# Nanobody design against a bacteriocin immunity protein

Target, a bacteriocin immunity protein from Enterobacterales: MSREELVNYLEYLINKYVPSEKKEVFSSRLSKDDIPVKDILSDFNELAVDSIEDADGALIRDIYFHFC

Starting nanobody, numbered sequentially like the target: QVQLVESGGGSVQAGGSLRLSCAASGTISSIDEYGWFRQAPGKEREGVAALDLKYGRTYYADSVKGRFTVSLDNAKNTVYLQMNSLKPEDTALYYCAAVDKSKKKYMMEGNVSYWGQGTQVTVSA

Predicted structure:
């Protein structure tokens, strides 16, 4: 998984599931040289507790097992 | 209440194989997903493999893809991790994990409902 693919997937999840007032907190970390994937997904997990679509759940697991 | 008991750990030379077992008991009908995590000395615990029971999907860490296989024997309520082509960097304490459907969450360390006690795997060069 390339950096571009990772950023695109994380942006997709943030835009879809993170409340508008918190999106910048999540998105700002995608600009770092070493993207803190584990921290981003941990914060995402505490925020987005229900109604995640099956395909998005599979995506989250793929990112998690690749980087965490 | 669910109990997870791992077995099958041990010492093996690089290139060898081991099969870990995780016997699940109790109210196991509530489990949506099983998984395996591992922790090497001085490192954080990391995900190794997961099995989503609803859709039968499996997930693997990139470092183990093609070498490890997670599976479930429903008749025995036992989750397996078949580990082939073992490397010294696979040395770790291996944990069985389960996510309860009441959590409505995915296999990630913070979402795990039940942990086993762990079984040691040691791979010599």
């Amino acid at each position: 998984m390339s950096r571009e693919e990772l950023v695109n997937y994380l942006e997709y999840l943030i835009n879809k599931y993170v409340p508008s007032e918190k999106k910048e907190v999540f998105s700002s970390r995608l600009s770092k040289d070493d993207i803190p994937v584990k921290d981003i997904l941990s914060d995402f997990n505490e925020l987005a507790v229900d109604s995640i679509e099956d395909a998005d759940g599979a995506l989250i697991r793929d990112i998690y097992f690749h980087f965490c | 209440q669910v109990q997870l008991v791992e077995s099958g750990g041990g010492s093996v030379q690089a290139g060898g194989s081991l099969r870990l077992s995780c016997a699940a008991s109790g109210t196991i009908s509530s489990i949506d997903e099983y998984g395996w995590f591992r922790q090497a000395p001085g490192k954080e615990r990391e995900g190794v493999a997961a099995l989503d029971l609803k859709y039968g999907r499996t997930y693997y860490a990139d470092s183990v893809k093609g070498r490890f296989t997670v599976s479930l024997d429903n008749a025995k309520n036992t989750v397996y991790l078949q580990m082939n082509s073992l490397k010294p960097e696979d040395t770790a304490l291996y944990y069985c994990a389960a996510v309860d459907k009441s959590k409505k969450k995915y296999m990630m360390e913070g979402n795990v409902s039940y942990w086993g006690q762990g079984t040691q795997v040691t791979v010599s060069a």

All structures and binding effects described here are computational predictions, not experimental measurements.

## 1. M108R

With the starting nanobody as the incumbent, M108R in CDR3 gives a large predicted loss of affinity. The methionine lies against target L41, N45 and Y64, whereas the arginine candidate cannot be placed reliably on the target. A charged group probably suits this largely hydrophobic patch poorly.

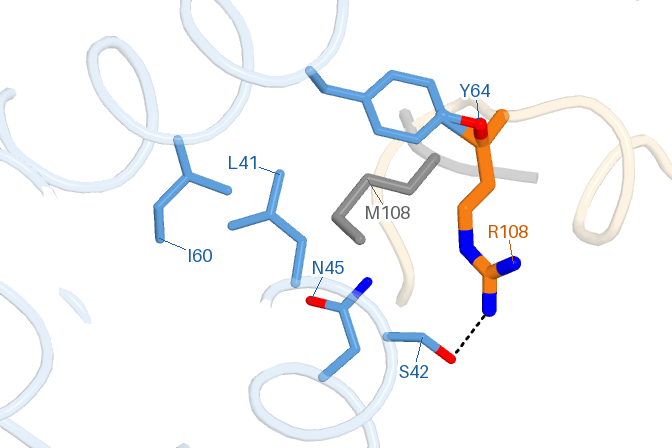
M108R near target L41, N45 and Y64, with the old side chain gray, the new one orange and target residues blue. In every panel, a dashed line is a polar contact in that particular model; the description keeps to bonds found in a majority of the models.

## 2. N111I

N111I, also in CDR3, is predicted to impair binding. The asparagine forms a hydrogen bond with target N45, which an isoleucine side chain cannot do. That may explain the loss, although the candidate's binding geometry is uncertain.

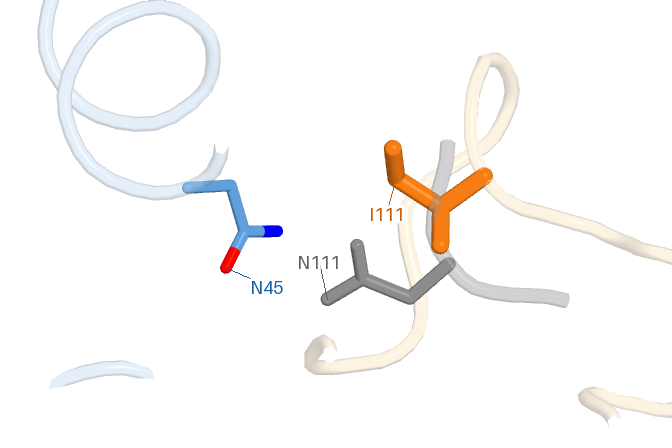
N111I beside target N45.

## 3. Y59G

Y59G in CDR2 leaves predicted affinity about the same. The tyrosine rests against target R61, D62 and F65, while glycine only grazes R61 and F65. Binder Y106 gains a hydrogen bond to target N45, which may offset the missing ring. The incumbent stays.

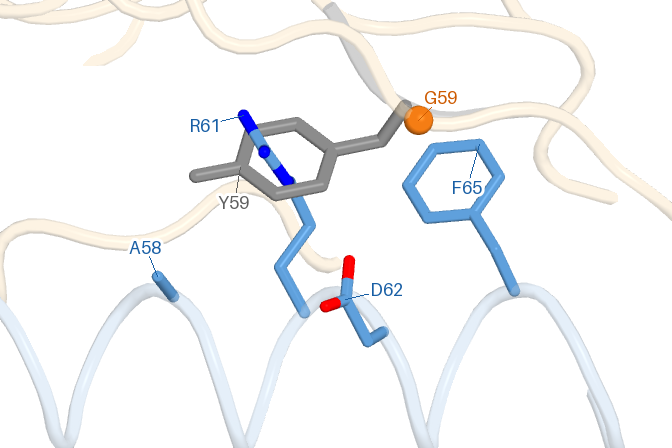
Y59G with target A58, R61, D62 and F65.

## 4. K105R

For K105R in CDR3, the predicted effect is neutral. Lysine brushes target N45 and V49, and arginine brushes target I52 instead. The change keeps the positive charge and trades one marginal interaction for another, and it is not retained.

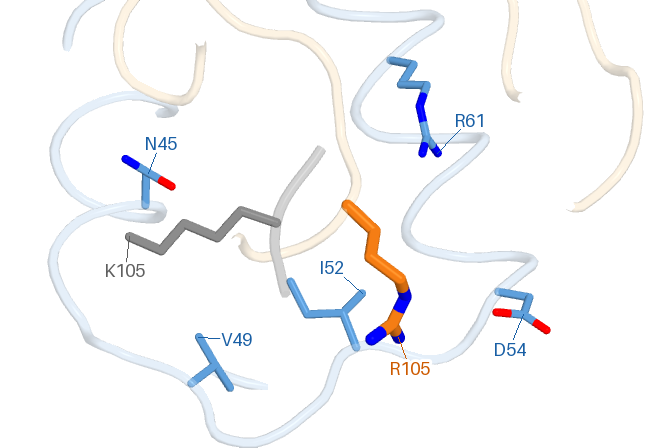
K105R with target N45, V49 and I52.

## 5. Y106Q

The CDR3 candidate Y106Q is predicted to bind about as well as the incumbent. Tyrosine lies against target I52, I60 and R61. Glutamine gives up the isoleucines but meets G57 and still reaches R61, suggesting that a neutral polar side chain can serve here. The incumbent keeps its tyrosine.

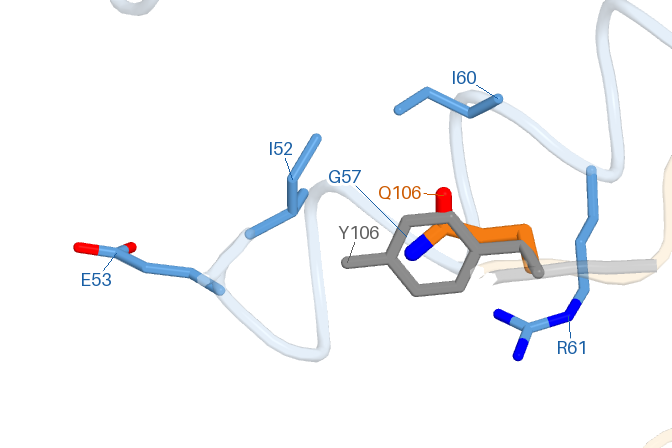
Y106Q among target I52, G57, I60 and R61.

## 6. E33Y

Predicted affinity decreases sharply with E33Y in CDR1. The glutamate lies alongside target R61 and forms a salt bridge with it. Tyrosine removes the negative charge and adds bulk, either of which could be responsible. No dependable model of this complex emerges.

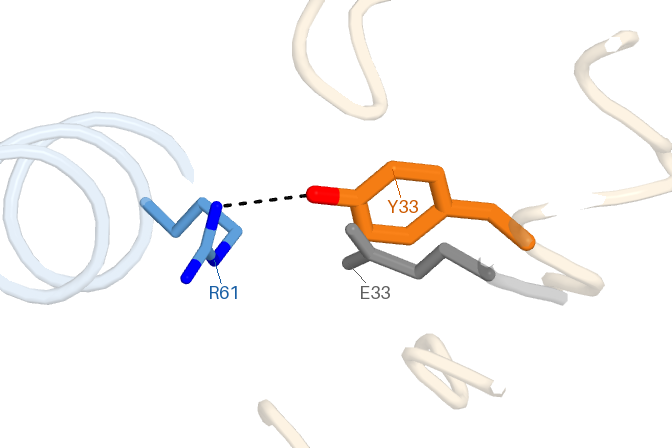
E33Y beside target R61.

## 7. A50K

With A50K in CDR2, the nanobody is predicted to bind far worse. The alanine's methyl group sits against target F65. A long, charged lysine probably lacks room next to that ring, though the candidate's placement is too uncertain to confirm a clash.

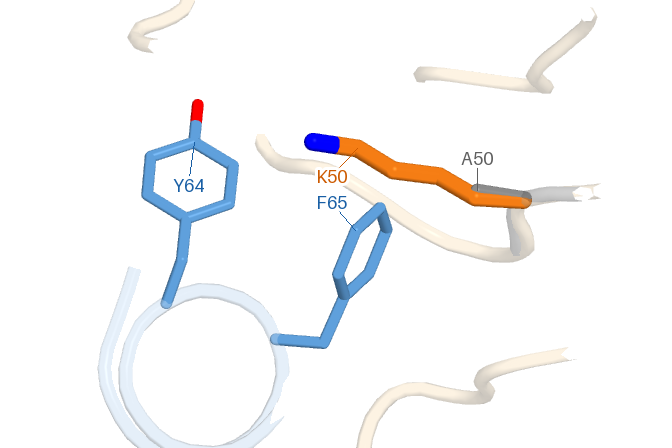
A50K near target Y64 and F65, with the candidate superimposed on the incumbent's pose.

## 8. G110E

G110E in CDR3 produces a predicted gain. Glycine makes only slight contact with target N45, whereas glutamate reaches target S42 and forms a hydrogen bond. The carboxylate also comes close to the like-charged target E46, but the new bond appears to outweigh any repulsion. This candidate becomes the incumbent.

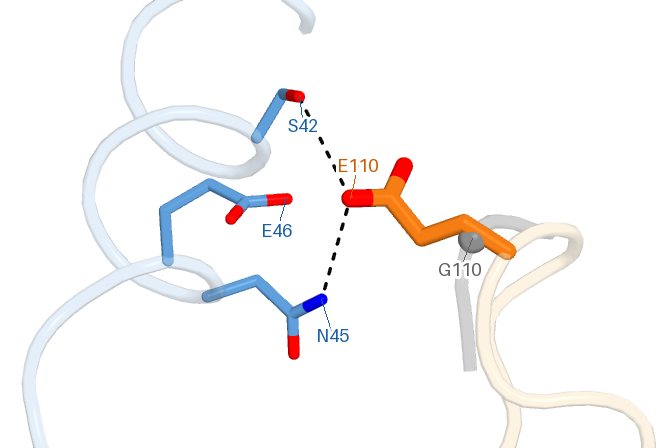
G110E with target S42, N45 and E46.

## 9. M107L

The predicted effect of M107L in CDR3 is negative. Methionine fits against target F65, while leucine only skims target R61, Y64 and F65. Both side chains are hydrophobic, so shape is the likely cause: the flexible, unbranched methionine can settle against a ring that the shorter, branched leucine struggles to reach.

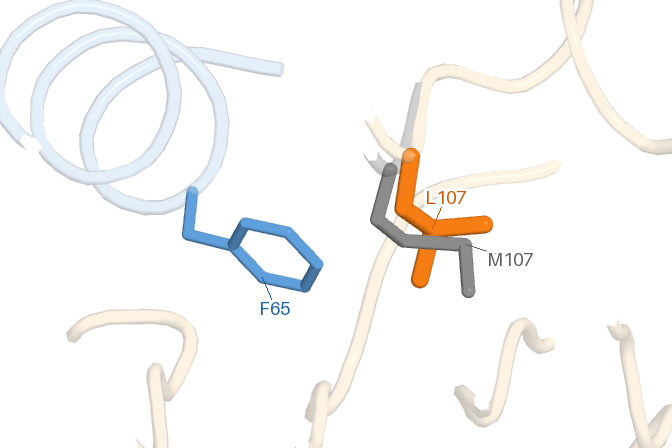
M107L beside target F65.

## 10. Y59W

Predicted affinity increases with Y59W in CDR2. In the incumbent, tyrosine contacts target A58, R61, D62 and F65. Tryptophan preserves this packing and adds hydrogen bonding to target D62 and the backbone of A58.

Since glycine was tolerated here, the tyrosine seems to offer little net benefit, and the gain may come from the indole's broader surface and polar interactions. The candidate, carrying G110E and Y59W, is the new incumbent.

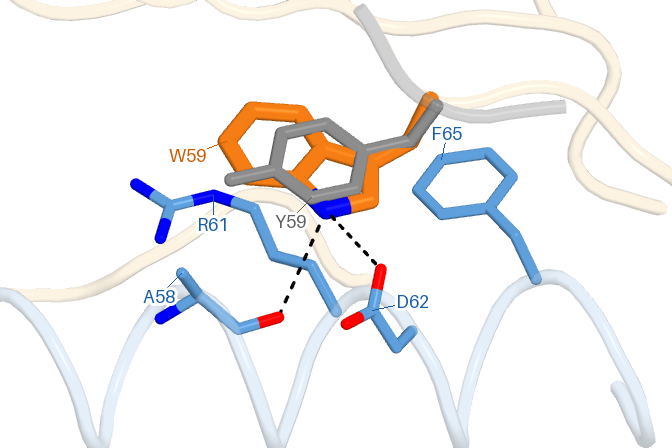
Y59W with target A58, R61, D62 and F65.

## 11. D52S

D52S in CDR2 leads to a predicted loss. The aspartate, salt-bridged to target R61 in the starting design, only just reaches it in the incumbent. Serine has no persistent target contact, and binder E33 also stops packing against R61. The negative charge may help position that arginine even without close contact.

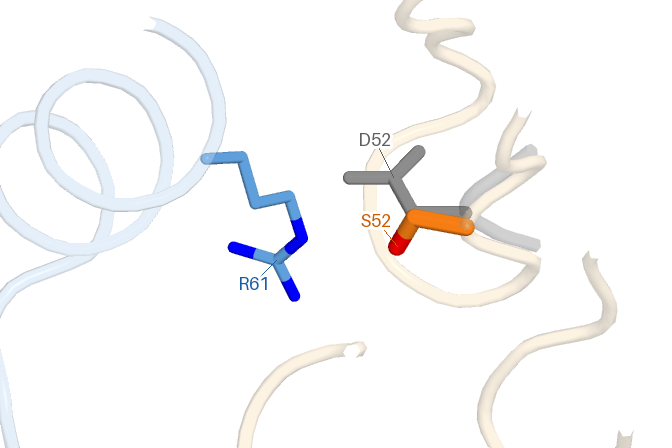
D52S near target R61.

## 12. K104M

The CDR3 candidate K104M is predicted to bind worse. Lysine makes a glancing contact with target D50, and methionine makes no lasting contact at all. So small a difference explains little, but removing the positive charge may weaken a longer-range attraction to the acidic target.

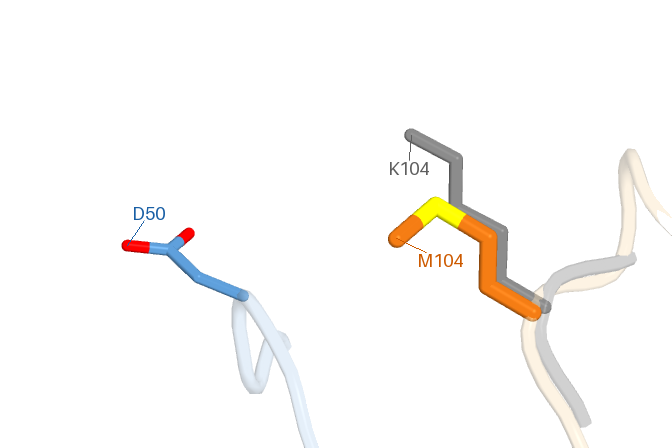
K104M near target D50.

## 13. E109D

A large predicted loss follows E109D in CDR3. Both glutamate and aspartate form a hydrogen bond to target Y64 through their backbone, and binder Y106 even gains packing against target I52. The contacts do not explain why shortening the side chain by one carbon costs so much.

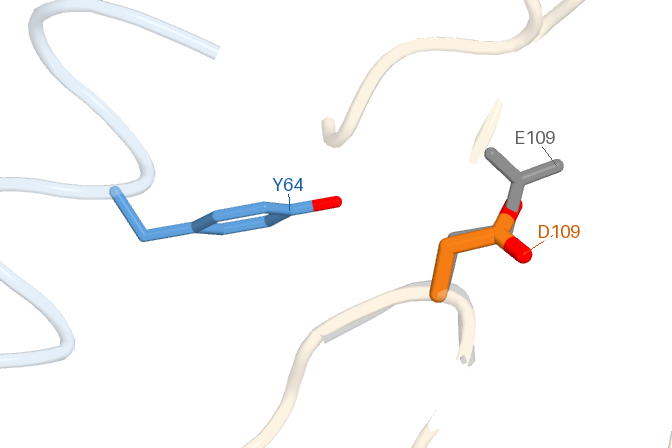
E109D beside target Y64.

## 14. Y55L

Y55L in CDR2 is predicted to improve binding. Tyrosine both touches target D54 and forms a hydrogen bond with it, while leucine keeps only the packing. Elsewhere, binder D52 regains its salt bridge with target R61, binder R57 forms one with target D62, and binder Y106 settles against target G57.

The smaller side chain may let the loops seat more closely, more than repaying the lost bond. Y55L joins G110E and Y59W in the incumbent.

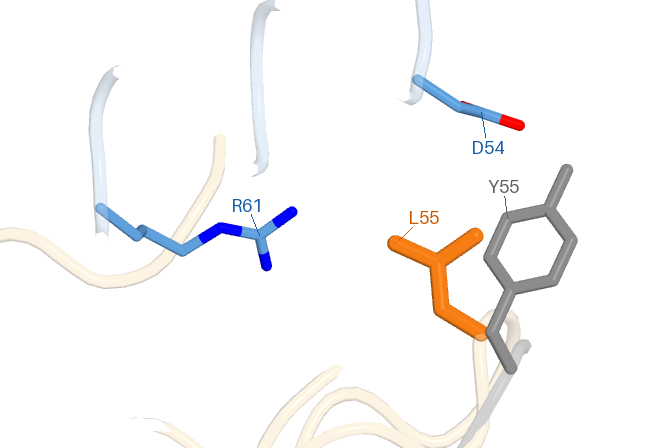
Y55L with target D54 and R61.

## 15. Y106R

For Y106R in CDR3, the predicted effect is strongly negative. Tyrosine contacts target I52, G57, I60 and R61. Arginine keeps G57 and R61 and forms a hydrogen bond to the backbone of I52, but brings its positive charge close to R61. Binder G47 loses its backbone hydrogen bond with target C68, and binder M107 pulls away from target F65.

Glutamine also gave up the isoleucine packing, with no predicted penalty, so charge repulsion is the likelier cause.

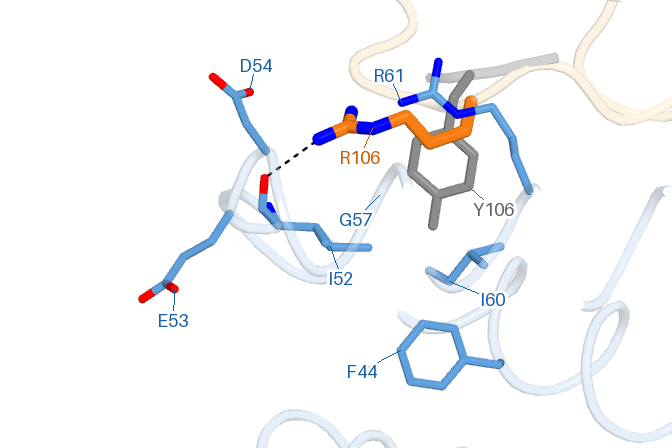
Y106R among target I52, G57, I60 and R61.

## 16. K104R

Predicted affinity is essentially unchanged by K104R in CDR3. Neither side chain now holds a consistent target contact, and binder Y106 loses its contact with target G57 at no apparent cost. Together with K104M, this suggests that charge matters more here than exact shape. The incumbent stands.

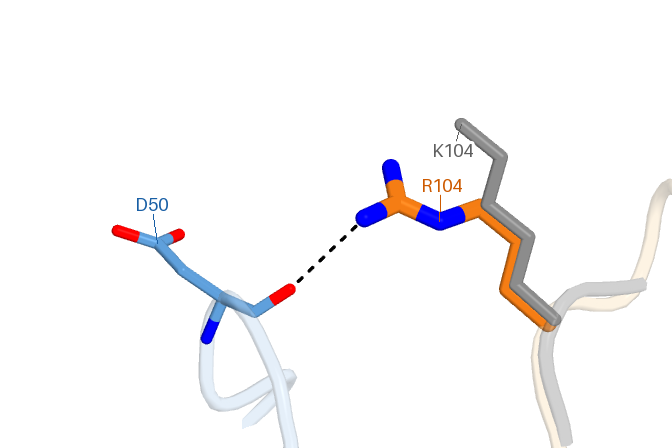
K104R near target D50.

## 17. S30N

S30N in CDR1 brings no appreciable predicted gain or loss. Neither serine nor asparagine engages the target in a sustained way, as expected for a position outside the interface. The change is not kept.

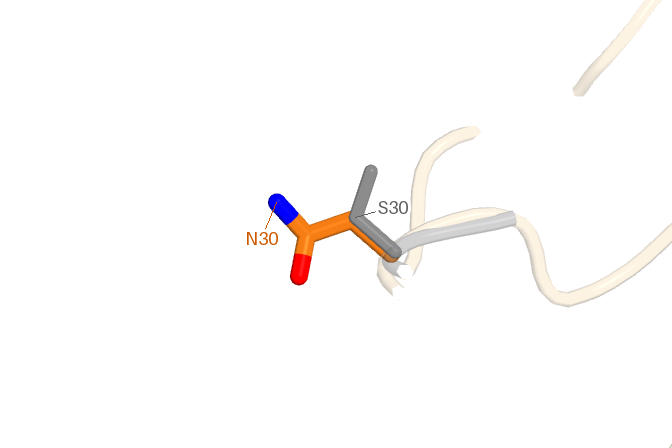
S30N, with no target residue close enough to be drawn.

## The final design and what the target favors

The best design overall combines Y55L, Y59W and G110E. It is predicted to bind far better than the starting nanobody, and its interface is modelled with confidence.

Final sequence: QVQLVESGGGSVQAGGSLRLSCAASGTISSIDEYGWFRQAPGKEREGVAALDLKLGRTWYADSVKGRFTVSLDNAKNTVYLQMNSLKPEDTALYYCAAVDKSKKKYMMEENVSYWGQGTQVTVSA

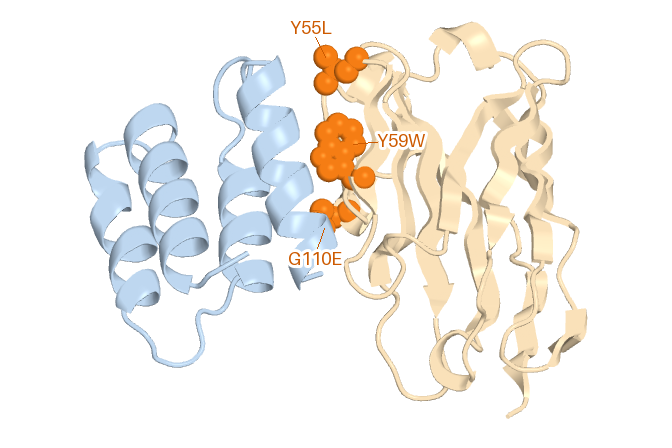
The final complex, with the target pale blue, the binder pale orange and the side chains that differ from the start as orange spheres.

The predictions favor negative charge around target R61, supplied by binder E33 and D52, and disfavor placing another arginine beside it. Binder position 106 accepts a neutral residue, either tyrosine or glutamine.

The target's hydrophobic surface calls for closely fitted nonpolar groups. Binder A50 and M107 meet target F65, while binder M108 covers target L41 and Y64. Long, charged side chains at 50 or 108 are best avoided, and even leucine is a poorer fit at 107.

In CDR2, the predictions prefer tryptophan at 59, combining packing with hydrogen bonds at target A58 and D62, and leucine over tyrosine at 55, beside target D54. In CDR3, they favor polar partners for target S42 and N45, provided by binder E110 and N111. They also support keeping a positive charge at binder position 104 and glutamate rather than aspartate at 109, although the contacts leave that last preference unexplained.